The target is a DUF192 domain-containing protein from unclassified Halobacteriales.

Target sequence: MEIVHQESGEPLATTVEIADTRLARARGLMFRQSIPDDDALVLSYDGQSTRRLHMLFVPFDIDAIWLADGVVQATKRLPAWIGHGRAVADTVVELPVGAADGVEPGDHVRLAQTGQSRSSHVQ

Starting nanobody binder, numbered sequentially along the chain: EVQLVESGGGLVQPGGSLRLSCAASGRTSSLYAMAWFRQAPGQEREFVAGISVSDGDTLYADSVRGRFTNSRDNSKNTLYLQMNSLRAEDTAVYYCAATDADFEYSDNLLKRFAYWGQGTLVTVSS

Predicted starting complex, target first:
Amino acid sequence: MEIVHQESGEPLATTVEIADTRLARARGLMFRQSIPDDDALVLSYDGQSTRRLHMLFVPFDIDAIWLADGVVQATKRLPAWIGHGRAVADTVVELPVGAADGVEPGDHVRLAQTGQSRSSHVQ
Amino acid sequence: EVQLVESGGGLVQPGGSLRLSCAASGRTSSLYAMAWFRQAPGQEREFVAGISVSDGDTLYADSVRGRFTNSRDNSKNTLYLQMNSLRAEDTAVYYCAATDADFEYSDNLLKRFAYWGQGTLVTVSS
Repeated sequence: MEIVHQESGEPLATTVEIADTRLARARGLMFRQSIPDDDALVLSYDGQSTRRLHMLFVPFDIDAIWLADGVVQATKRLPAWIGHGRAVADTVVELPVGAADGVEPGDHVRLAQTGQSRSSHVQ
Repeated sequence: EVQLVESGGGLVQPGGSLRLSCAASGRTSSLYAMAWFRQAPGQEREFVAGISVSDGDTLYADSVRGRFTNSRDNSKNTLYLQMNSLRAEDTAVYYCAATDADFEYSDNLLKRFAYWGQGTLVTVSS
């Protein structure tokens, strides 16, 4: 499974972990020493609401993308320990620093099976 | 309100060991995480080790990884720091800190912890 930035056709991550329970989302990346360059943590929610992120006990910088129905609402680089951010979203993608370079609000991001980078997209 | 009281500091030779304790009392059921910080003379207070209250997962500063072990006894609301292979640069006042889920979002890491102990001095000297 990978996460694809549709406008560029490039994968943002090729190893994806899904946090779709309240406990998994609350834990997030806390207490991890690092995030590998090809990894993403996807926080998956029911419905759209303001989704706040914090970095307490996250000792590395990340790039974060807030998505609503696959459309980028915000991106932000969050510094280790003190980073925070928020936007209305049903999905938040947490990535290694640099992975969200070139991703802009209004862009489209999707989860896809590995190797699925064709231009076709079903809404 | 949560009160934190550290103990176990003292004088030890390089290569020696100490075990610090932090007893928590008060409204401890609201705690989200606990941590050890330390402050050497003339230095800023720095993170040493942290632990999740819910599942005991731990995080260590690079300078202490492999030498220090953080653990918590939930039945006694006590946080421990086992310090092995101590070095002169470990000399500092060690502070216990704790936070709940409603911590302050700040660019200053120390302000993200609502509760602090008074500190216990660890001196590593020959």

All structures and binding effects here are computed predictions, not experimental measurements.

Problem: Does changing the starting binder's glycine 50 to isoleucine, tyrosine 105 to histidine and aspartate 107 to phenylalanine gain or lose affinity?

Solution: Predicted affinity falls sharply, and the starting design remains the baseline. The mutant cannot be placed reliably, so its contacts are unknown. Gly50 lies near target Phe31 and Phe57, where a branched side chain may not fit.

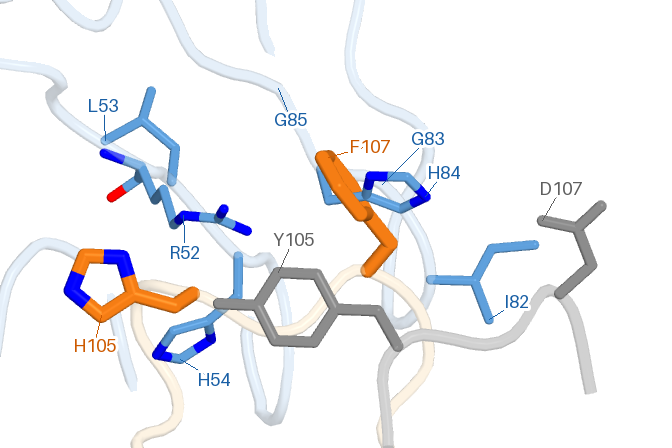
Aspartate 107 to phenylalanine and tyrosine 105 to histidine, overlaid on the earlier pose near target His54, Ile82 and His84 (old side chains gray, new orange, target blue). Only one of the repeated predictions is pictured each time, with dashes for its possible hydrogen bonds; the text follows the consensus of the predictions, so the two can differ.

Problem: How would serine 52 to phenylalanine, aspartate 57 to serine and arginine 112 to tyrosine change the interaction?

Solution: They are predicted to strengthen it, and this mutant becomes the baseline. In CDR2, Phe52 reaches beyond target Phe31 to Arg27 and Met30, perhaps outweighing the salt bridge to target Arg27 lost with Asp57. In CDR3, Tyr112 still meets target Leu56 and hydrogen-bonds to Ile82's backbone, though no longer to Trp81's.

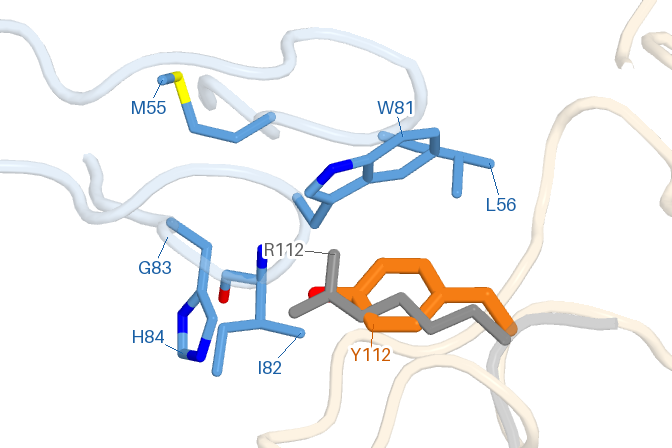
Arginine 112 to tyrosine, near target Leu56, Trp81 and Ile82.

Problem: Do phenylalanine 103 to isoleucine, leucine 109 to phenylalanine and tyrosine 112 to methionine reduce binding?

Solution: Yes, predicted binding drops steeply. Positions 103 and 109 keep their partners, but Met112 loses target Ile82 and its backbone hydrogen bond, a possible cause.

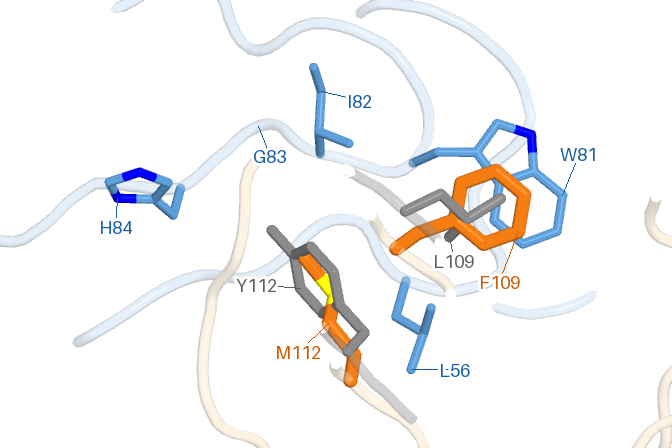
Tyrosine 112 to methionine and leucine 109 to phenylalanine, near target Leu56, Trp81 and Ile82.

Problem: What is the expected effect of threonine 99 to leucine, phenylalanine 103 to proline and tyrosine 112 to aspartate?

Solution: They are expected to diminish binding. Leu99 gains contact with target Leu56 and Phe57, but Pro103 leaves target His54 and Asp112 leaves Ile82. A charge beside the target's nonpolar Leu56 may also be costly.

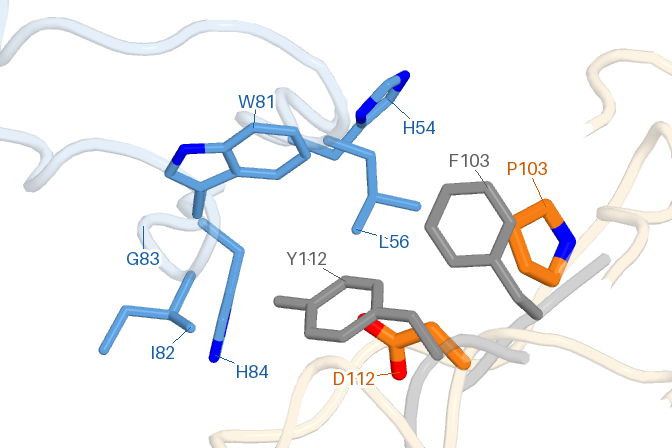
Tyrosine 112 to aspartate and phenylalanine 103 to proline, near target His54, Leu56 and Ile82.

Problem: If the binder carried tyrosine 32 to phenylalanine and alanine 33 to leucine, would binding get stronger?

Solution: No, it is predicted to weaken. In CDR1, Phe32 trades target Met30 for Ala26 and Arg27, while Leu33 adds Phe31. The binder shifts, gaining a salt bridge from its Asp102 to target Arg22 but pulling its framework Phe47 off target Trp81.

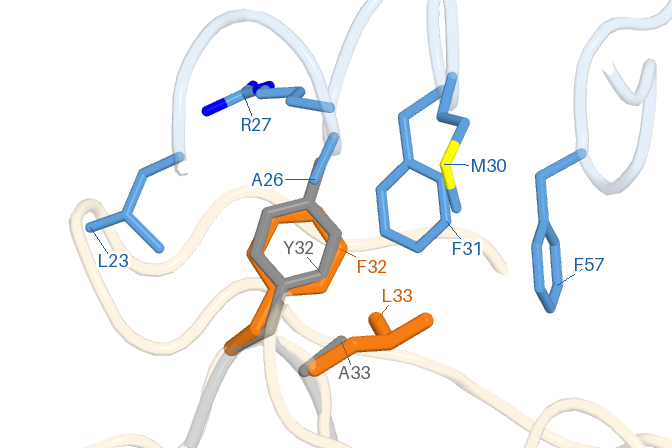
Tyrosine 32 to phenylalanine and alanine 33 to leucine, near target Ala26, Arg27 and Phe31, with the old binder overlaid on the new pose.

Problem: Would tyrosine 105 to glutamine, leucine 109 to methionine and tyrosine 112 to isoleucine be a step backward?

Solution: Yes, predicted binding worsens greatly. Tyr105 spans target Arg52, Leu53, His54 and His84, whereas Gln105 reaches only His84. Met109 keeps target Trp81, but Ile112 loses Ile82. Broad rings may cover this surface better.

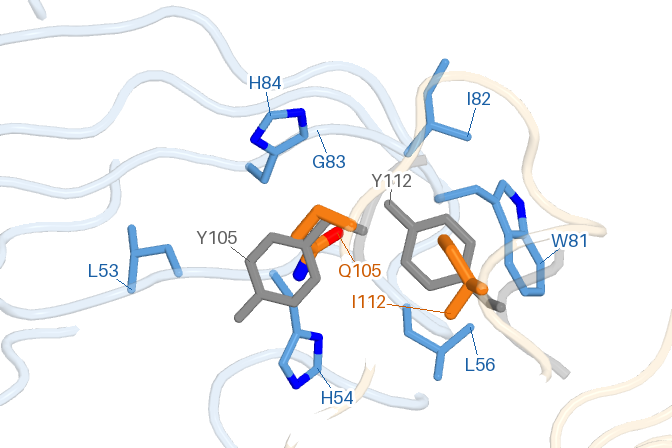
Tyrosine 105 to glutamine and tyrosine 112 to isoleucine, near target His54, Ile82 and His84.

Problem: Does the mutant with aspartate 107 to glutamate, leucine 109 to isoleucine and tyrosine 112 to asparagine gain or lose affinity?

Solution: It loses predicted affinity. The longer Glu107 hydrogen-bonds to target His84, and Ile109 adds Ile82, but these gains apparently cannot offset position 112 losing its hold on target Ile82.

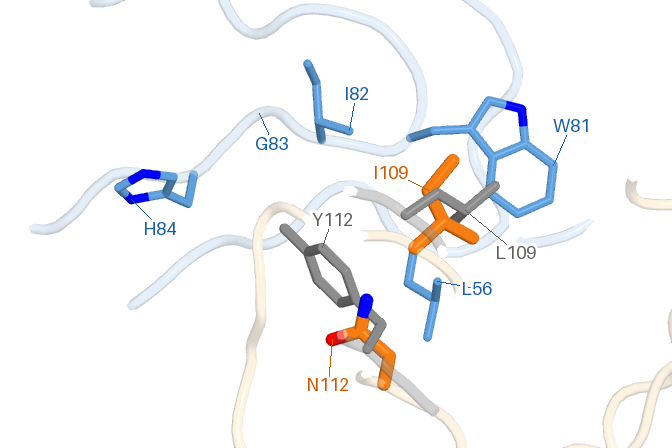
Leucine 109 to isoleucine and tyrosine 112 to asparagine, near target Leu56, Trp81 and Ile82.

Problem: How would glycine 50 to leucine and tyrosine 105 to phenylalanine change the interaction?

Solution: They are predicted to weaken it severely, leaving no dependable bound structure. Crowding at position 50 is again plausible, but both mutants that enlarge it also replace Tyr105, so the causes cannot be separated.

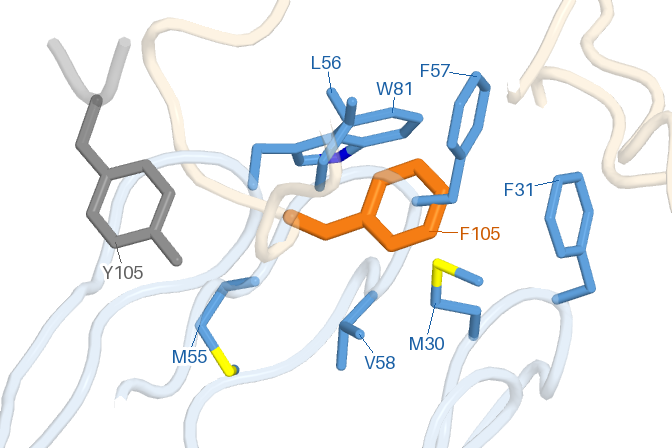
Tyrosine 105 to phenylalanine, overlaid on the earlier pose, with target Phe31, Leu56 and Phe57 drawn.

Problem: Do aspartate 55 to tyrosine and phenylalanine 103 to leucine reduce binding?

Solution: Yes, they reduce predicted binding. Tyr55 rests against target Leu23 and Arg27 but gives up the salt bridge to that arginine. Leu103 still meets target His54 and Leu56, so the lost charge pair is the more visible suspect.

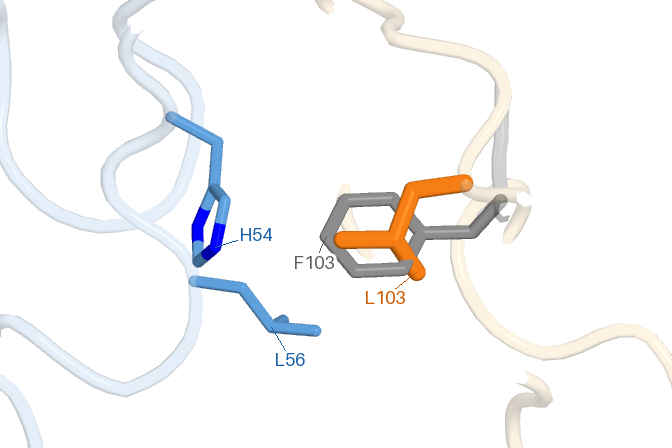
Phenylalanine 103 to leucine, near target His54 and Leu56.

Problem: What should we expect from phenylalanine 52 to tyrosine, leucine 59 to asparagine and serine 106 to aspartate?

Solution: Binding is expected to diminish greatly, and the mutant's position is too uncertain to read contacts. Leu59 sits among target Phe31, Phe57, Pro59 and Trp81, a nonpolar patch that probably suits an amide poorly.

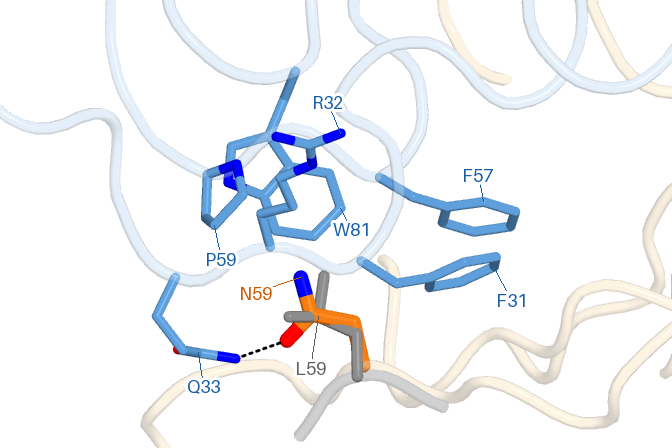
Leucine 59 to asparagine, near target Phe31, Phe57, Pro59 and Trp81.

Problem: With tyrosine 32 to phenylalanine, alanine 33 to leucine and alanine 101 to tryptophan, would binding get stronger?

Solution: Yes, it is predicted to strengthen, and this mutant becomes the baseline. Trp101 reaches target Ala26, where alanine made no lasting contact. Phe32 keeps target Met30 and adds His54, while Leu33 extends from Phe57 to Met30 and Leu56. The same pair fared worse without Trp101, so the tryptophan makes the difference here, perhaps by steadying the pose.

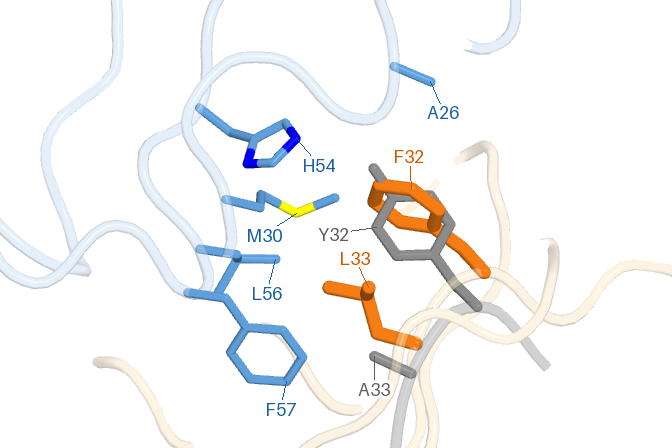
Alanine 33 to leucine and tyrosine 32 to phenylalanine, near target Met30, His54, Leu56 and Phe57.

Problem: Would phenylalanine 52 to isoleucine, aspartate 55 to asparagine and serine 106 to glutamate set the binder back?

Solution: Yes, predicted binding is much worse. Ile52 loses target Leu23 and Met30, and neutral Asn55 cannot form the salt bridge to target Arg27. Glu106 only grazes the target.

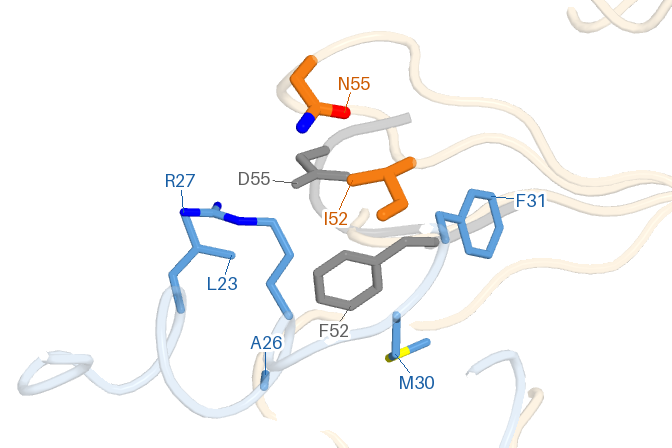
Phenylalanine 52 to isoleucine and aspartate 55 to asparagine, near target Leu23, Arg27 and Met30.

Problem: Is affinity gained or lost with leucine 59 to histidine, aspartate 107 to proline and phenylalanine 113 to alanine?

Solution: Much predicted affinity is lost, and no trustworthy pose emerges. His59 brings polarity to the aromatic patch, Pro107 cannot keep aspartate's hydrogen bond to target His84, and Ala113 removes a ring from beside target Phe57. Any of these could matter.

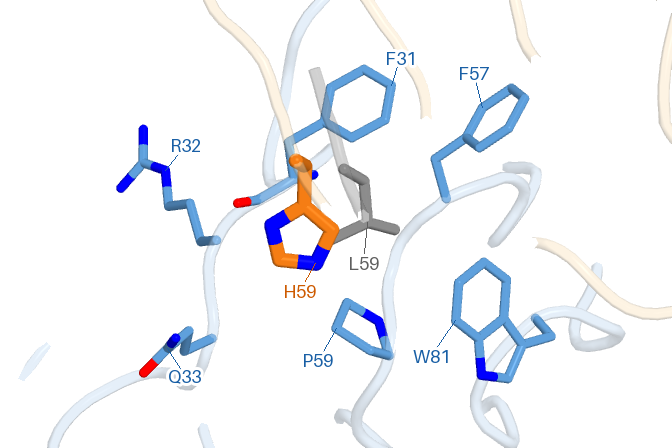
Leucine 59 to histidine, near target Phe31, Phe57 and Trp81.

Problem: How would phenylalanine 52 to leucine, asparagine 108 to aspartate and tyrosine 112 to isoleucine affect the interaction?

Solution: They are predicted to weaken it greatly. Like isoleucine, Leu52 misses target Leu23 and Met30, suggesting that hydrophobicity without reach is insufficient. Ile112 keeps target Leu56, Asp108 finds no steady partner, and binder Asp107 loses its bond to target His84.

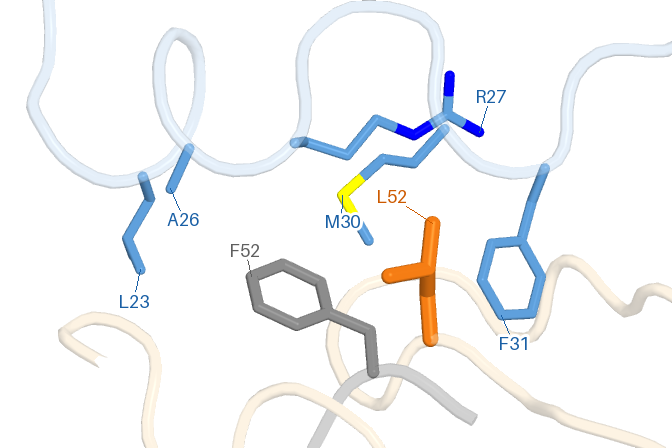
Phenylalanine 52 to leucine, near target Leu23, Arg27, Met30 and Phe31.

Problem: Do leucine 33 to glycine, phenylalanine 103 to tyrosine and aspartate 107 to alanine reduce binding?

Solution: Yes, predicted binding declines. Gly33 gives up target Met30 and Leu56, Tyr103 leaves His54 and Leu56, and Ala107 cannot hydrogen-bond to His84. Binder Trp101 also slips off target Ala26.

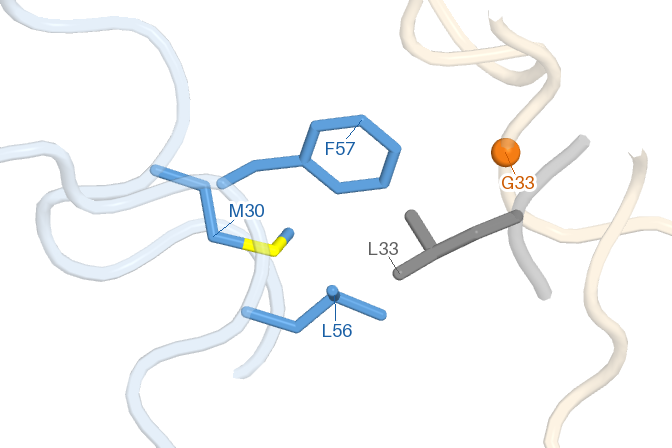
Leucine 33 to glycine, near target Met30, Leu56 and Phe57.

Problem: What is the expected effect of serine 54 to isoleucine and threonine 99 to leucine?

Solution: They are expected to enhance binding, and this mutant becomes the baseline. Ile54 settles against target Leu23, which serine only brushed, and Leu99 comes lightly against target Leu56. The added nonpolar contact probably helps, though neither substitution is tested alone.

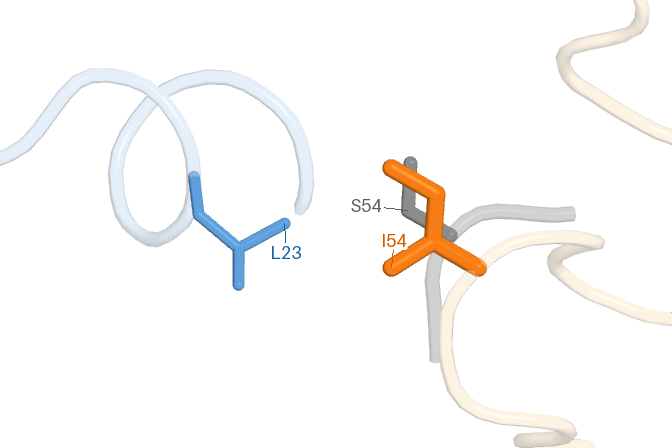
Serine 54 to isoleucine, near target Leu23.

Problem: If the binder carried phenylalanine 52 to methionine and tyrosine 112 to tryptophan, would binding get stronger?

Solution: No, it is predicted to weaken sharply. Trp112 adds target His54, but Met52 loses Leu23 and Met30. Binder Leu33 also leaves target Met30 and Leu56, suggesting that the disturbance spreads to CDR1.

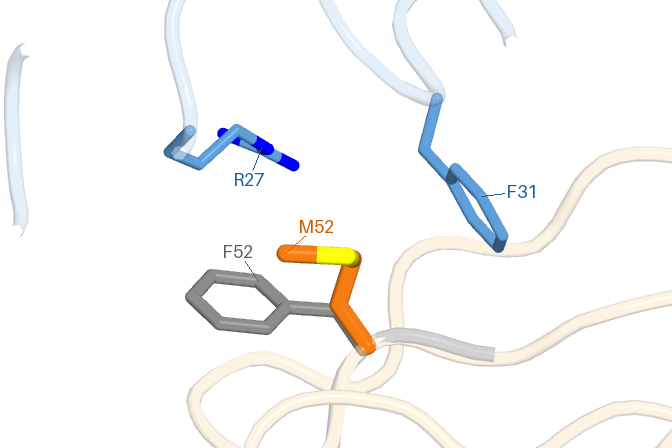
Phenylalanine 52 to methionine, near target Arg27 and Phe31, with the old binder overlaid on the new pose.

The best design is the baseline carrying Phe32, Leu33, Phe52, Ile54, Ser57, Leu99, Trp101 and Tyr112. It is predicted to bind far better than the start, with a confidently modelled interface.

Final sequence: EVQLVESGGGLVQPGGSLRLSCAASGRTSSLFLMAWFRQAPGQEREFVAGIFVIDGSTLYADSVRGRFTNSRDNSKNTLYLQMNSLRAEDTAVYYCAALDWDFEYSDNLLKYFAYWGQGTLVTVSS

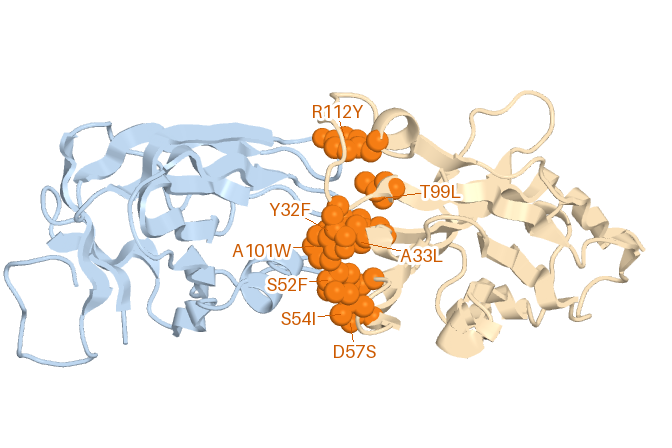
The final complex, with the target pale blue, the binder pale orange and side chains that differ from the start as orange spheres.

The predictions favor broad nonpolar coverage of this target. Around its Leu23 to Phe31 stretch, that means binder Phe52, Ile54 and Trp101, with Phe32 and Leu33 accompanying the tryptophan. Binder Phe47, Leu59, Leu109 and Phe113 cover the target's Phe57 and Trp81 patch, while the rings of Phe103, Tyr105 and Tyr112 cover its His54, Leu56 and His84. Polar links complete the interface: binder Asp55 to target Arg27, Asp107 to target His84, and Arg65 to target Gln33.

The predictions disfavor bulk at binder position 50, polarity at 59, losing the charge at 55, and replacing the rings at 52, 103, 105 or 112. These warnings come from combined substitutions, so each is an inference.